Designing an antibody against an actinomycete acyl carrier protein

The target is an acyl carrier protein from Actinomycetes, possibly one domain of a larger protein. Its binding site spans helices and loops, mixing hydrophobic patches with charged side chains.

Target sequence: MASIPQLGALEIAPLARDAWTEVLGHDRFTDQDFFFSVGGNSLAAIRLMRLLGGQLGVRLPVRMLFEQQSVELLAETAAAHLRELAVEDGAEPSQVQEEQAR

Starting antibody Fv: VH: QVQLVQSGAEVKKPGASVKVSCRASGYSIKEDETSWVRQAPGQGLEWMGWILAEYKVSDYSQKLQGRVTMTTDTSTNTVYMELRTLQSDDTAVYYCARLLDGVSTPSSPDDMDVWGQGTTVTVSS VL: DVVMTQSPLSLPVTLGQPASISCRSSQSMKNIYSNRQFNWFQQGPGQSPRRLIYKLSKRDSGVPDRFSGSGSGTDFTLKISRVEAEDVGVYYCMQEWALTLTFGGGTKVEIK

The two are predicted to dock like this:
């Protein structure tokens, strides 16, 4: 990516949906279905979070899927996670600033 | 107040297994991931894997996949790491740790990563 | 796995002088989120490690402001503006943007 787009749930949901399809081996689910109700298991959950994380360029906590079990909820939570990662990147590392003091 | 206390040093022969315990105080192992990190003599740190007790899910480094198993006993608030088919290059200090996430701002002085004291495992013929 | 290569391996420093530790990753960062999944750890002699810096540049609780972290892409730096006796130990970078967490090989800081 040449710039830093804000990745929201709308951009993440199709990526999550594709990862679910690959890991589950089928596409018979809606964005509101629970992963573990449509054939998911713990190993599949790890594979899913690895795939989605790789596509986003970050490590995603596996706990996230166990707590936010649908495509829709996972996408919202991943978006929030990315926003939190970005919150404190307000200063240039090369600038002569006192940001490390706080 | 928050601490991880590990089992004592072990001496093993090649081909044996070792199981190191890590008991938490001041927090529940169900609430956080527990990681294992080892350090061979005079060497750097090597991440081995983690376990999340609440959901009984774990993930291991690719190098150790198939040889390592992490388990928990929530009734004693203890995490275990078992390493099988030991070789001499498995000689190391083994640490359990509750690592802070790399995202949230620490909210109090007690928001620190917590490491066990380390368990020396020596593998020799 | 992402390989993290630190330099120098040994860094003798005069008290009160600055120190700079480099860490290079084998894979380039994909975005700013990846950069923020980068940490520095400190291990005093005979001690367990402790996280020092998280999110690339944020000091953990109780870490003196003489420590600062920076970097992007494949190149990361930990600086100590004025080395004190208590800063002796081994410093490790650690990446967590890949699924497997990896540490650098360590840089031993010592007073000469």
């Amino acid at each position: 990516m040449a710039s830093i787009p804000q990745l929201g749930a709308l951009e993440i949901a199709p990526l999550a949906r594709d990862a679910w399809t690959e890991v589950l081996g089928h596409d018979r689910f809606t964005d509101q279905d629970f992963f573990f109700s449509v054939g998911g298991n713990s190993l599949a959950a790890i594979r899913l979070m690895r795939l989605l994380g790789g596509q986003l360029g970050v490590r995603l906590p596996v706990r996230m899927l166990f707590e936010q079990q649908s495509v829709e909820l996972l996408a919202e939570t991943a978006a929030a996670h990315l926003r939190e990662l970005a919150v404190e990147d307000g200063a240039e590392p090369s600038q002569v600033q006192e940001e490390q003091a706080r | 107040q928050v601490q991880l206390v590990q089992s004592g040093a072990e001496v093993k022969k090649p081909g044996a297994s070792v199981k190191v315990s890590c008991r938490a105080s001041g927090y529940s192992i169900k609430e956080d991931e527990t990681s294992w990190v080892r350090q061979a003599p005079g060497q750097g740190l090597e991440w081995m894997g983690w376990i999340l007790a609440e959901y009984k899910v774990s993930d291991y480094s690719q190098k150790l996949q198939g040889r390592v198993t992490m388990t928990t006993d929530t009734s004693t608030n203890t995490v275990y790491m078992e390493l099988r088919t030991l070789q001499s290059d498995d000689t190391a200090v083994y640490y359990c740790a509750r690592l802070l996430d790399g995202v949230s701002t620490p909210s109090s002085p007690d928001d620190m990563d917590v490491w066990g004291q380390g368990t020396t495992v020596t593998v020799s013929s | 796995d992402v390989v993290m290569t630190q330099s120098p391996l040994s860094l003798p420093v005069t008290l009160g002088q600055p120190a700079s530790i480099s860490c290079r990753s084998s894979q380039s960062m994909k975005n700013i989120y990846s950069n923020r999944q980068f940490n520095w750890f400190q291990q005093g002699p005979g001690q367990s490690p402790r996280r020092l810096i998280y999110k690339l540049s944020k000091r953990d609780s109780g870490v003196p402001d003489r420590f600062s972290g920076s970097g992007s892409g494949t190149d990361f730096t930990l600086k100590i503006s004025r080395v004190e006796a208590e800063d002796v130990g081994v410093y490790y970078c650690m990446q967590e943007w890949a699924l497997t967490l990896t540490f650098g090989g360590g840089t031993k800081v010592e007073i000469k």

Binder residues are marked HC (heavy chain) or LC (light chain), and unmarked residues are the target's. Numbering is sequential along each chain, not by an antibody scheme. All structures and outcomes here are computed, not measured.

At the start, HC E33 and HC D59 form salt bridges with R59 and R50. CDR-H2 lies against I46, V62, R63 and F66, while CDR-L1 covers V58, L82, L85 and A86. Each trial modifies the running best and is compared with it.

Q: Should I worry about binding with HC E33T and LC A98G/L99E?

A: Yes, it is predicted to worsen greatly. HC E33 loses the charge that pairs with R59, and LC L99, which rests against R50, turns acidic. LC A98 has no steady contact to lose. The variant cannot be placed reliably, so the cause is uncertain. The start remains the running best.

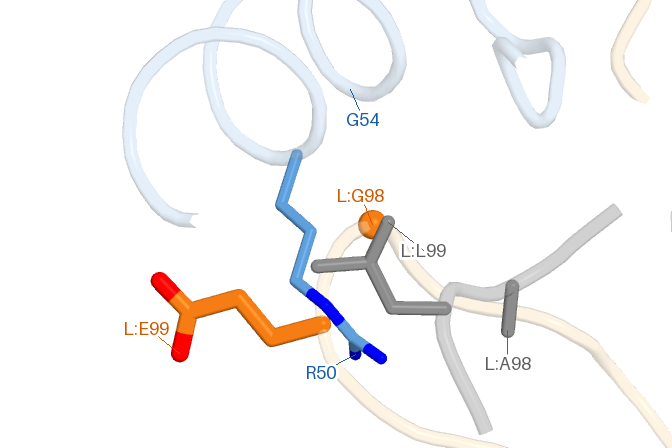
LC L99E/A98G near target R50 and G54, with old side chains gray, new ones orange and target residues blue. The close-ups each come from a single predicted structure, whose polar contacts are dashed; only those that persist from model to model count as bonds in the text.

Q: Do HC G102L and LC R59N/W97V make a weaker binder?

A: Yes, predicted binding is weaker, and they are dropped. Of the original residues, only LC W97 reaches the target, grazing G57, V58 and R59. With no dependable pose for the variant, contacts do not explain the loss.

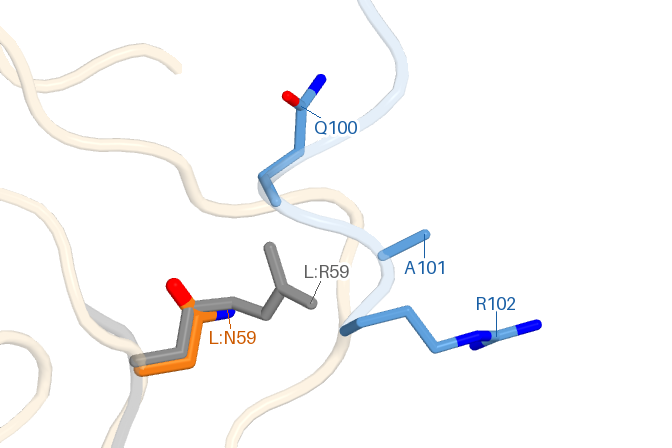
LC R59N laid onto the earlier pose, near target Q100, A101 and R102.

Q: Could HC L52I and LC Y33H/L99P give a tighter hold?

A: No, a much looser one is predicted, so the start stands. All three alter contact residues: HC L52 against R63, LC L99 against R50, and LC Y33 on the hydrophobic patch around L82. No reliable pose emerges to show which matters.

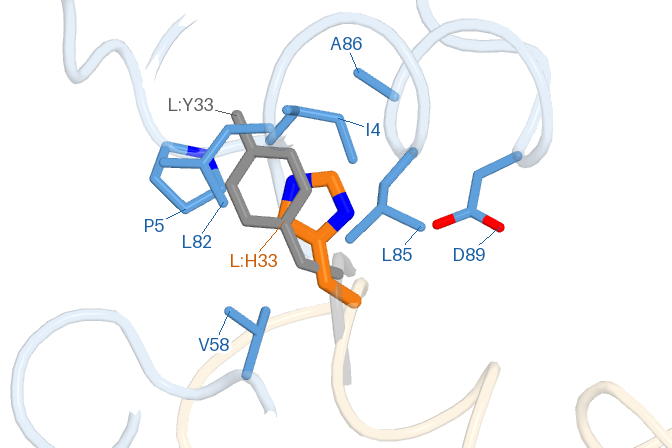
LC Y33H with target V58, L82, L85 and A86.

Q: What do HC L52D/S107Y and LC T100S do to the strength of the complex?

A: They are predicted to strengthen it greatly, and all three enter the running best. Where HC L52 simply leans on R63, aspartate forms a salt bridge. The HC K30 backbone also gains a hydrogen bond to R63, and HC Y55 settles against R63 and E67, though LC S34 loses its bond to G57. HC Y107 and LC S100 make no steady contact, so charge pairing is the likeliest explanation, although it is not tested alone.

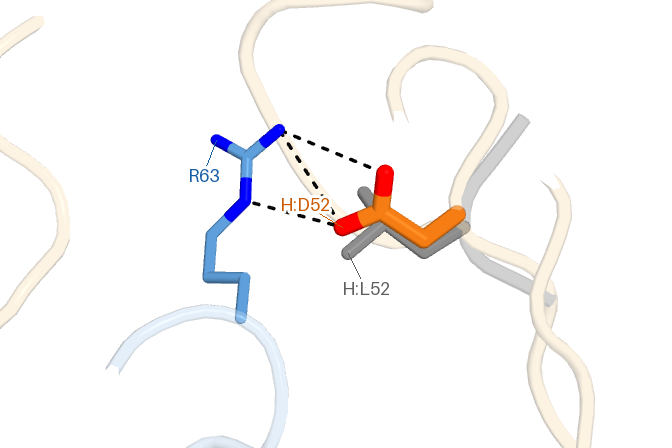
HC L52D with target R63.

Q: Is LC K30H/S34E cause for concern?

A: Yes, binding is predicted to worsen sharply, and the pair is discarded. LC K30 hydrogen-bonds to the G54 backbone and lies against G57, while LC S34 skims G57 and V58. Disturbing that fit may be costly, but the variant has no trustworthy pose to confirm it.

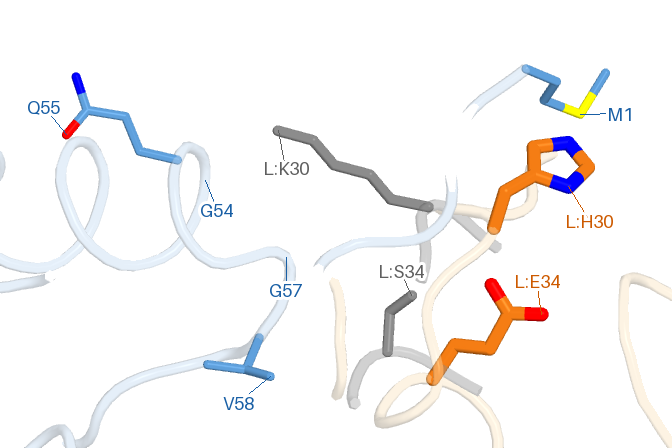
LC K30H/S34E with target G54, G57 and V58.

Q: Do HC E54K/D110N and LC K58R weaken the binder?

A: No, predicted binding is stronger, and this becomes the running best. HC E54 only brushes R63, whereas lysine forms a salt bridge with E67, plausibly a better charge match. LC R58 adds a hydrogen bond to the V87 backbone, and HC Y107 now rests on R63, M64 and T77. HC N110 has no steady contact, and LC K55 loses a bond to E84. The credit may be shared.

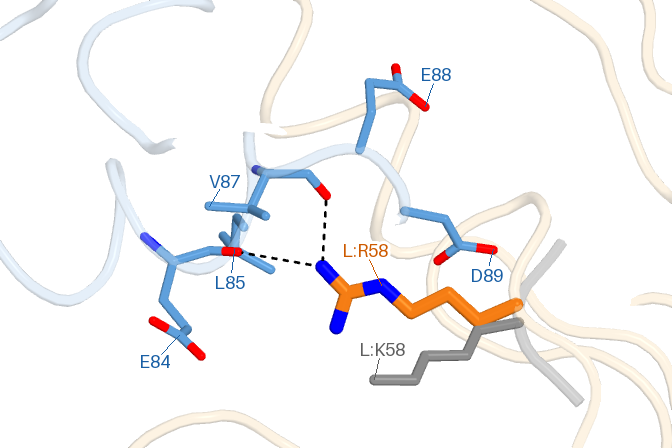
LC K58R with target E84, V87 and E88.

Q: Could HC D32N/Y55L tighten the hold?

A: No, the modelled hold is looser, and neither is kept. Leucine at HC 55 still meets R63 and F66 but lacks tyrosine's hydroxyl and loses the hydrogen bond and packing with E67. That probably outweighs new contacts elsewhere, since HC 32 only grazes R63 either way.

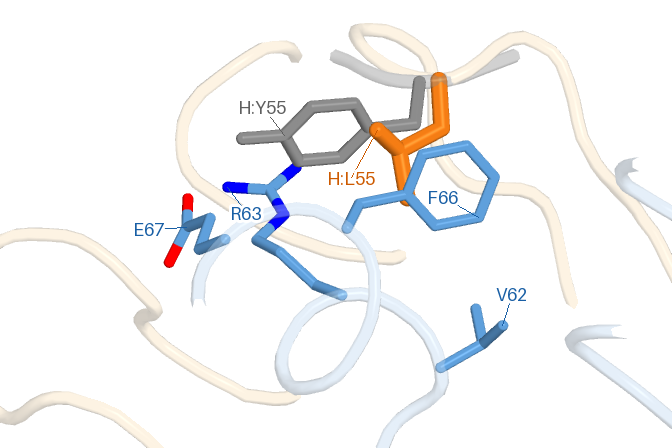
HC Y55L with target V62, R63, F66 and E67.

Q: How do HC D32E/Y55L and LC I32M affect the complex?

A: They weaken it greatly in the prediction and are dropped. HC L55 again gives up E67, LC 32 moves from I4 to A86, and the HC E31 backbone loses its bond to R63. HC 32 stays peripheral. Two losses sharing HC Y55L suggest that tyrosine matters, without isolating it.

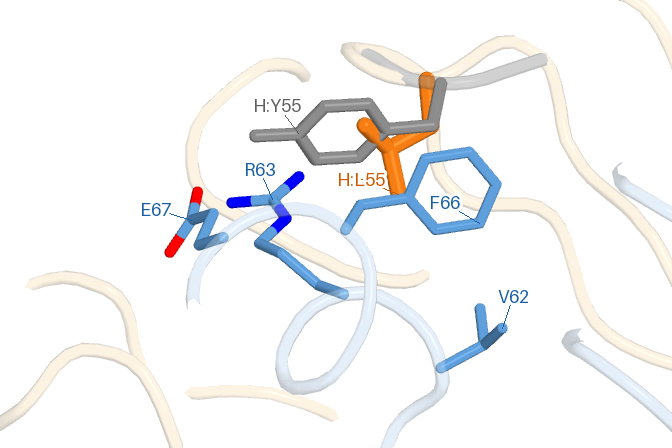
HC Y55L beside target V62, R63, F66 and E67.

Q: Should I worry about HC D59F and LC R36D/L99F?

A: Yes, predicted binding is far worse, so the running best stands. The pose shifts, and both phenylalanines find hydrophobic contacts, including I46, but HC 59 loses its salt bridge with R50. LC 36 trades a salt bridge with E88 and bonds to the L85 and V87 backbone for a like charge near D89. Extra packing apparently cannot repay those losses.

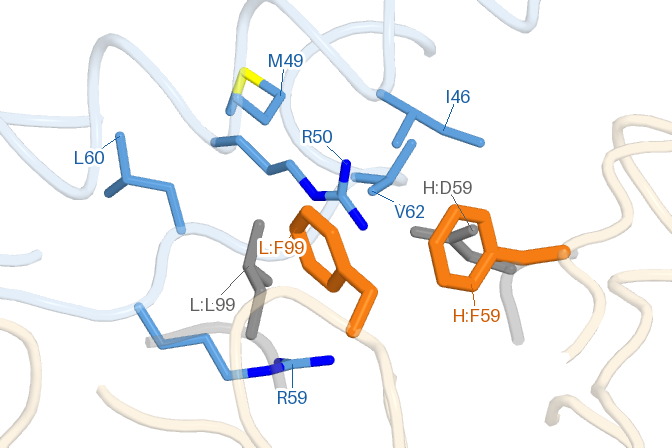
LC L99F and HC D59F with target I46, M49, R50 and V62.

Q: Do HC E31W/E33D and LC Y33F make a weaker binder?

A: Yes, a far weaker one is predicted, and none is kept. In a shifted pose, HC D33 lacks the salt bridge with R59, perhaps because aspartate is too short. LC F33 keeps the hydrophobic patch but, having no hydroxyl, loses a hydrogen bond to the L7 backbone. HC W31 retains the backbone bond to R63 and also meets R102.

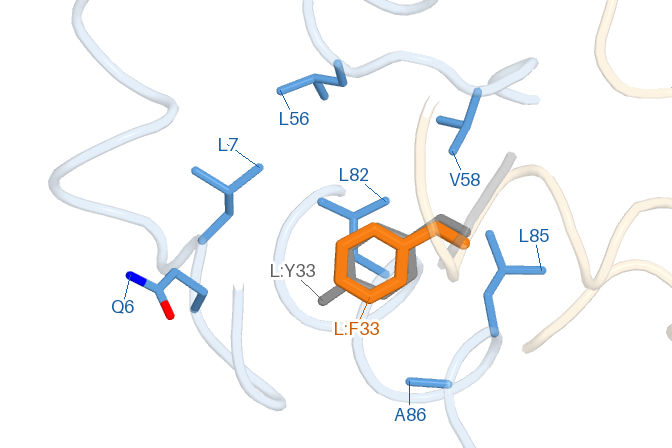
LC Y33F with target L7, V58, L82 and L85.

Q: Could HC Y107K and LC Y33R give a tighter hold?

A: No, a looser one is expected, and both are dropped. HC Y107 spreads over P61, R63, M64 and T77 and hydrogen-bonds to E67, while lysine finds no steady partner. LC R33 keeps L82 and L85 but loses L7, V58 and A86. The pose shifts and HC K54 parts from E67, so several losses may contribute.

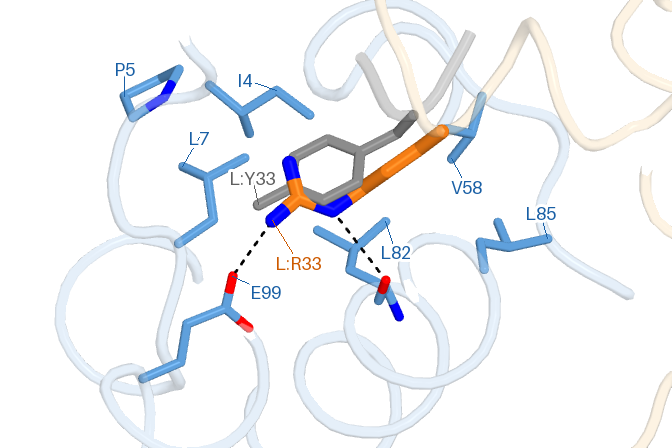
LC Y33R with target L7, V58, L82 and L85.

Q: What do HC D111L and LC E96P do to the complex?

A: They are predicted to strengthen it, giving a new running best. LC P96 sits against R59, which the glutamate hardly reaches, and HC 111 goes from no steady contact to brushing it. HC V57 gains I46 and V62, and HC L100 gains P61, although HC K30 and LC K30 each lose a hydrogen bond. Neither removed acid has a salt bridge to the target, so nonpolar replacements may let the surfaces fit more closely.

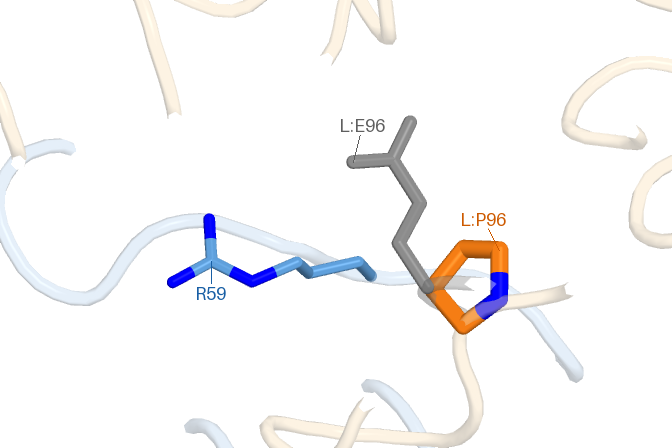
LC E96P with target R59.

Q: Is LC Y33V/S57R/A98E a reason to worry?

A: No, predicted binding is about the same, and the running best stays. LC V33 loses L7 but still covers L82, L85 and A86, suggesting that a smaller hydrophobic residue can serve. LC E98 lies against R50 as alanine does, and LC 57 remains at the fringe. Elsewhere, one salt bridge replaces another.

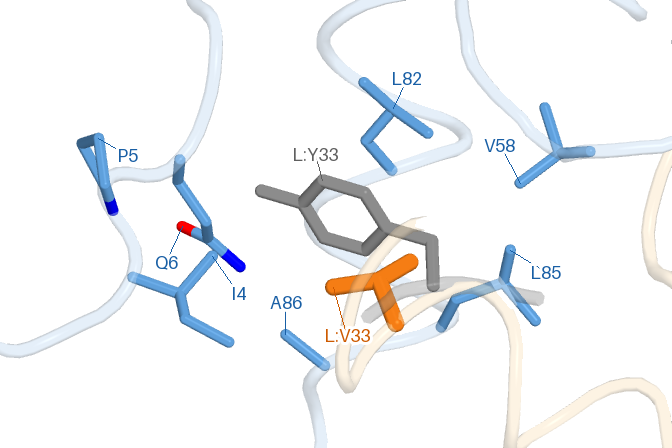
LC Y33V with target L82, L85 and A86.

Q: Do HC S104E/Y107R and LC W97L weaken the binder?

A: No, computed binding is essentially unchanged, and they are not adopted. HC R107 loses tyrosine's broad footprint and only skims E84, while HC 104 and LC 97 have little or no contact either way. New interactions, including a salt bridge from HC D101 to R59, may compensate.

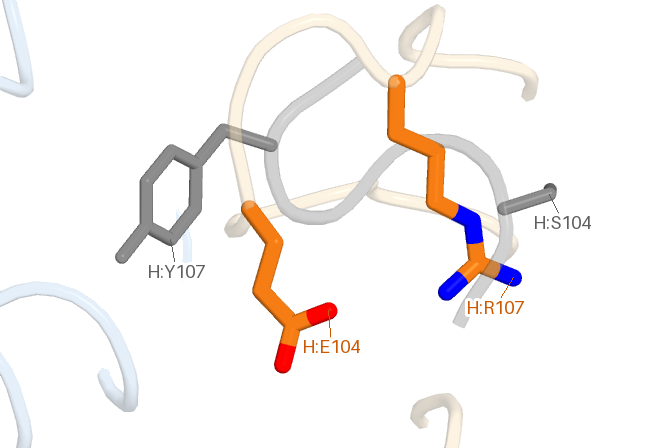
HC Y107R/S104E, with the old binder laid onto the new pose and no target residue close enough to draw.

Q: Could HC N110H and LC M29L tighten the hold?

A: No, the predicted hold stays similar, and neither is carried forward. LC L29 keeps methionine's contact with G57 and adds L56, as suits a conservative swap. HC 110 still has no steady partner.

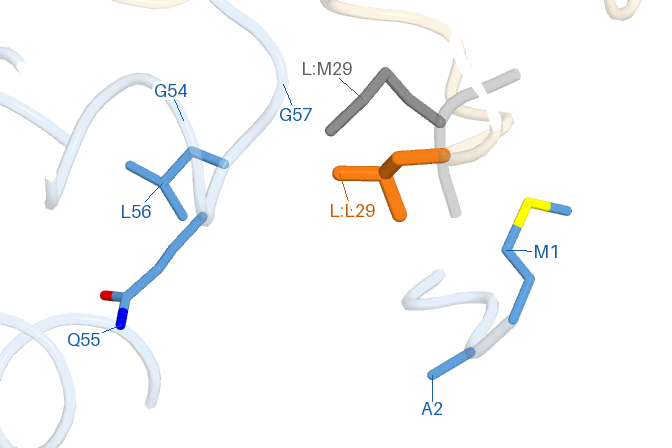
LC M29L with target L56 and G57.

The overall best carries HC L52D/E54K/S107Y/D110N/D111L and LC K58R/E96P/T100S, and is predicted to bind far better than the start.

Final sequence: VH: QVQLVQSGAEVKKPGASVKVSCRASGYSIKEDETSWVRQAPGQGLEWMGWIDAKYKVSDYSQKLQGRVTMTTDTSTNTVYMELRTLQSDDTAVYYCARLLDGVSTPYSPNLMDVWGQGTTVTVSS VL: DVVMTQSPLSLPVTLGQPASISCRSSQSMKNIYSNRQFNWFQQGPGQSPRRLIYKLSRRDSGVPDRFSGSGSGTDFTLKISRVEAEDVGVYYCMQPWALSLTFGGGTKVEIK

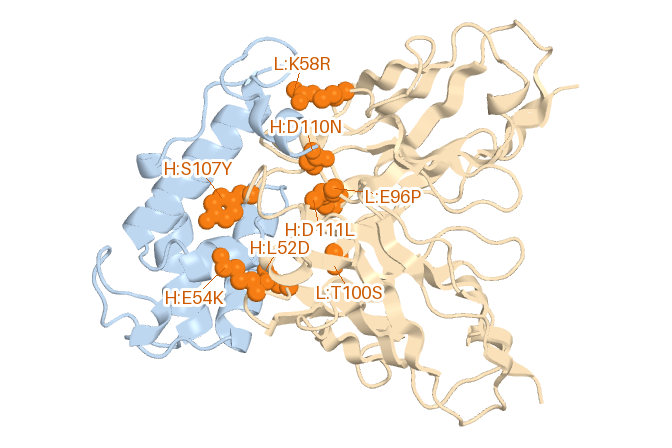
The whole final complex, target pale blue and binder pale orange, with side chains that differ from the start as orange spheres.

Because the changes come in groups, lessons about single positions are inferences. The predictions favor matched charges: glutamate at HC 33 for R59, aspartates at HC 52 and HC 59 for R63 and R50, and lysine at HC 54 for E67. They also favor tyrosine at HC 55 against F66 and E67, and nonpolar residues at LC 96 and HC 111 beside R59. HC W50, HC V57 and LC L99 cover the surface around I46 and V62. The patch of L82, L85 and A86 accepts tyrosine or valine at LC 33, and HC Y107 makes broad contact yet appears replaceable.

The predictions argue against removing or shortening the paired acids, replacing HC Y55 with leucine, putting an acid at LC 36 near D89, or trading salt bridges for bulk. Histidine or arginine at LC 33, and LC K30H/S34E beside the G57 loop, likewise appear only in designs predicted to bind less well.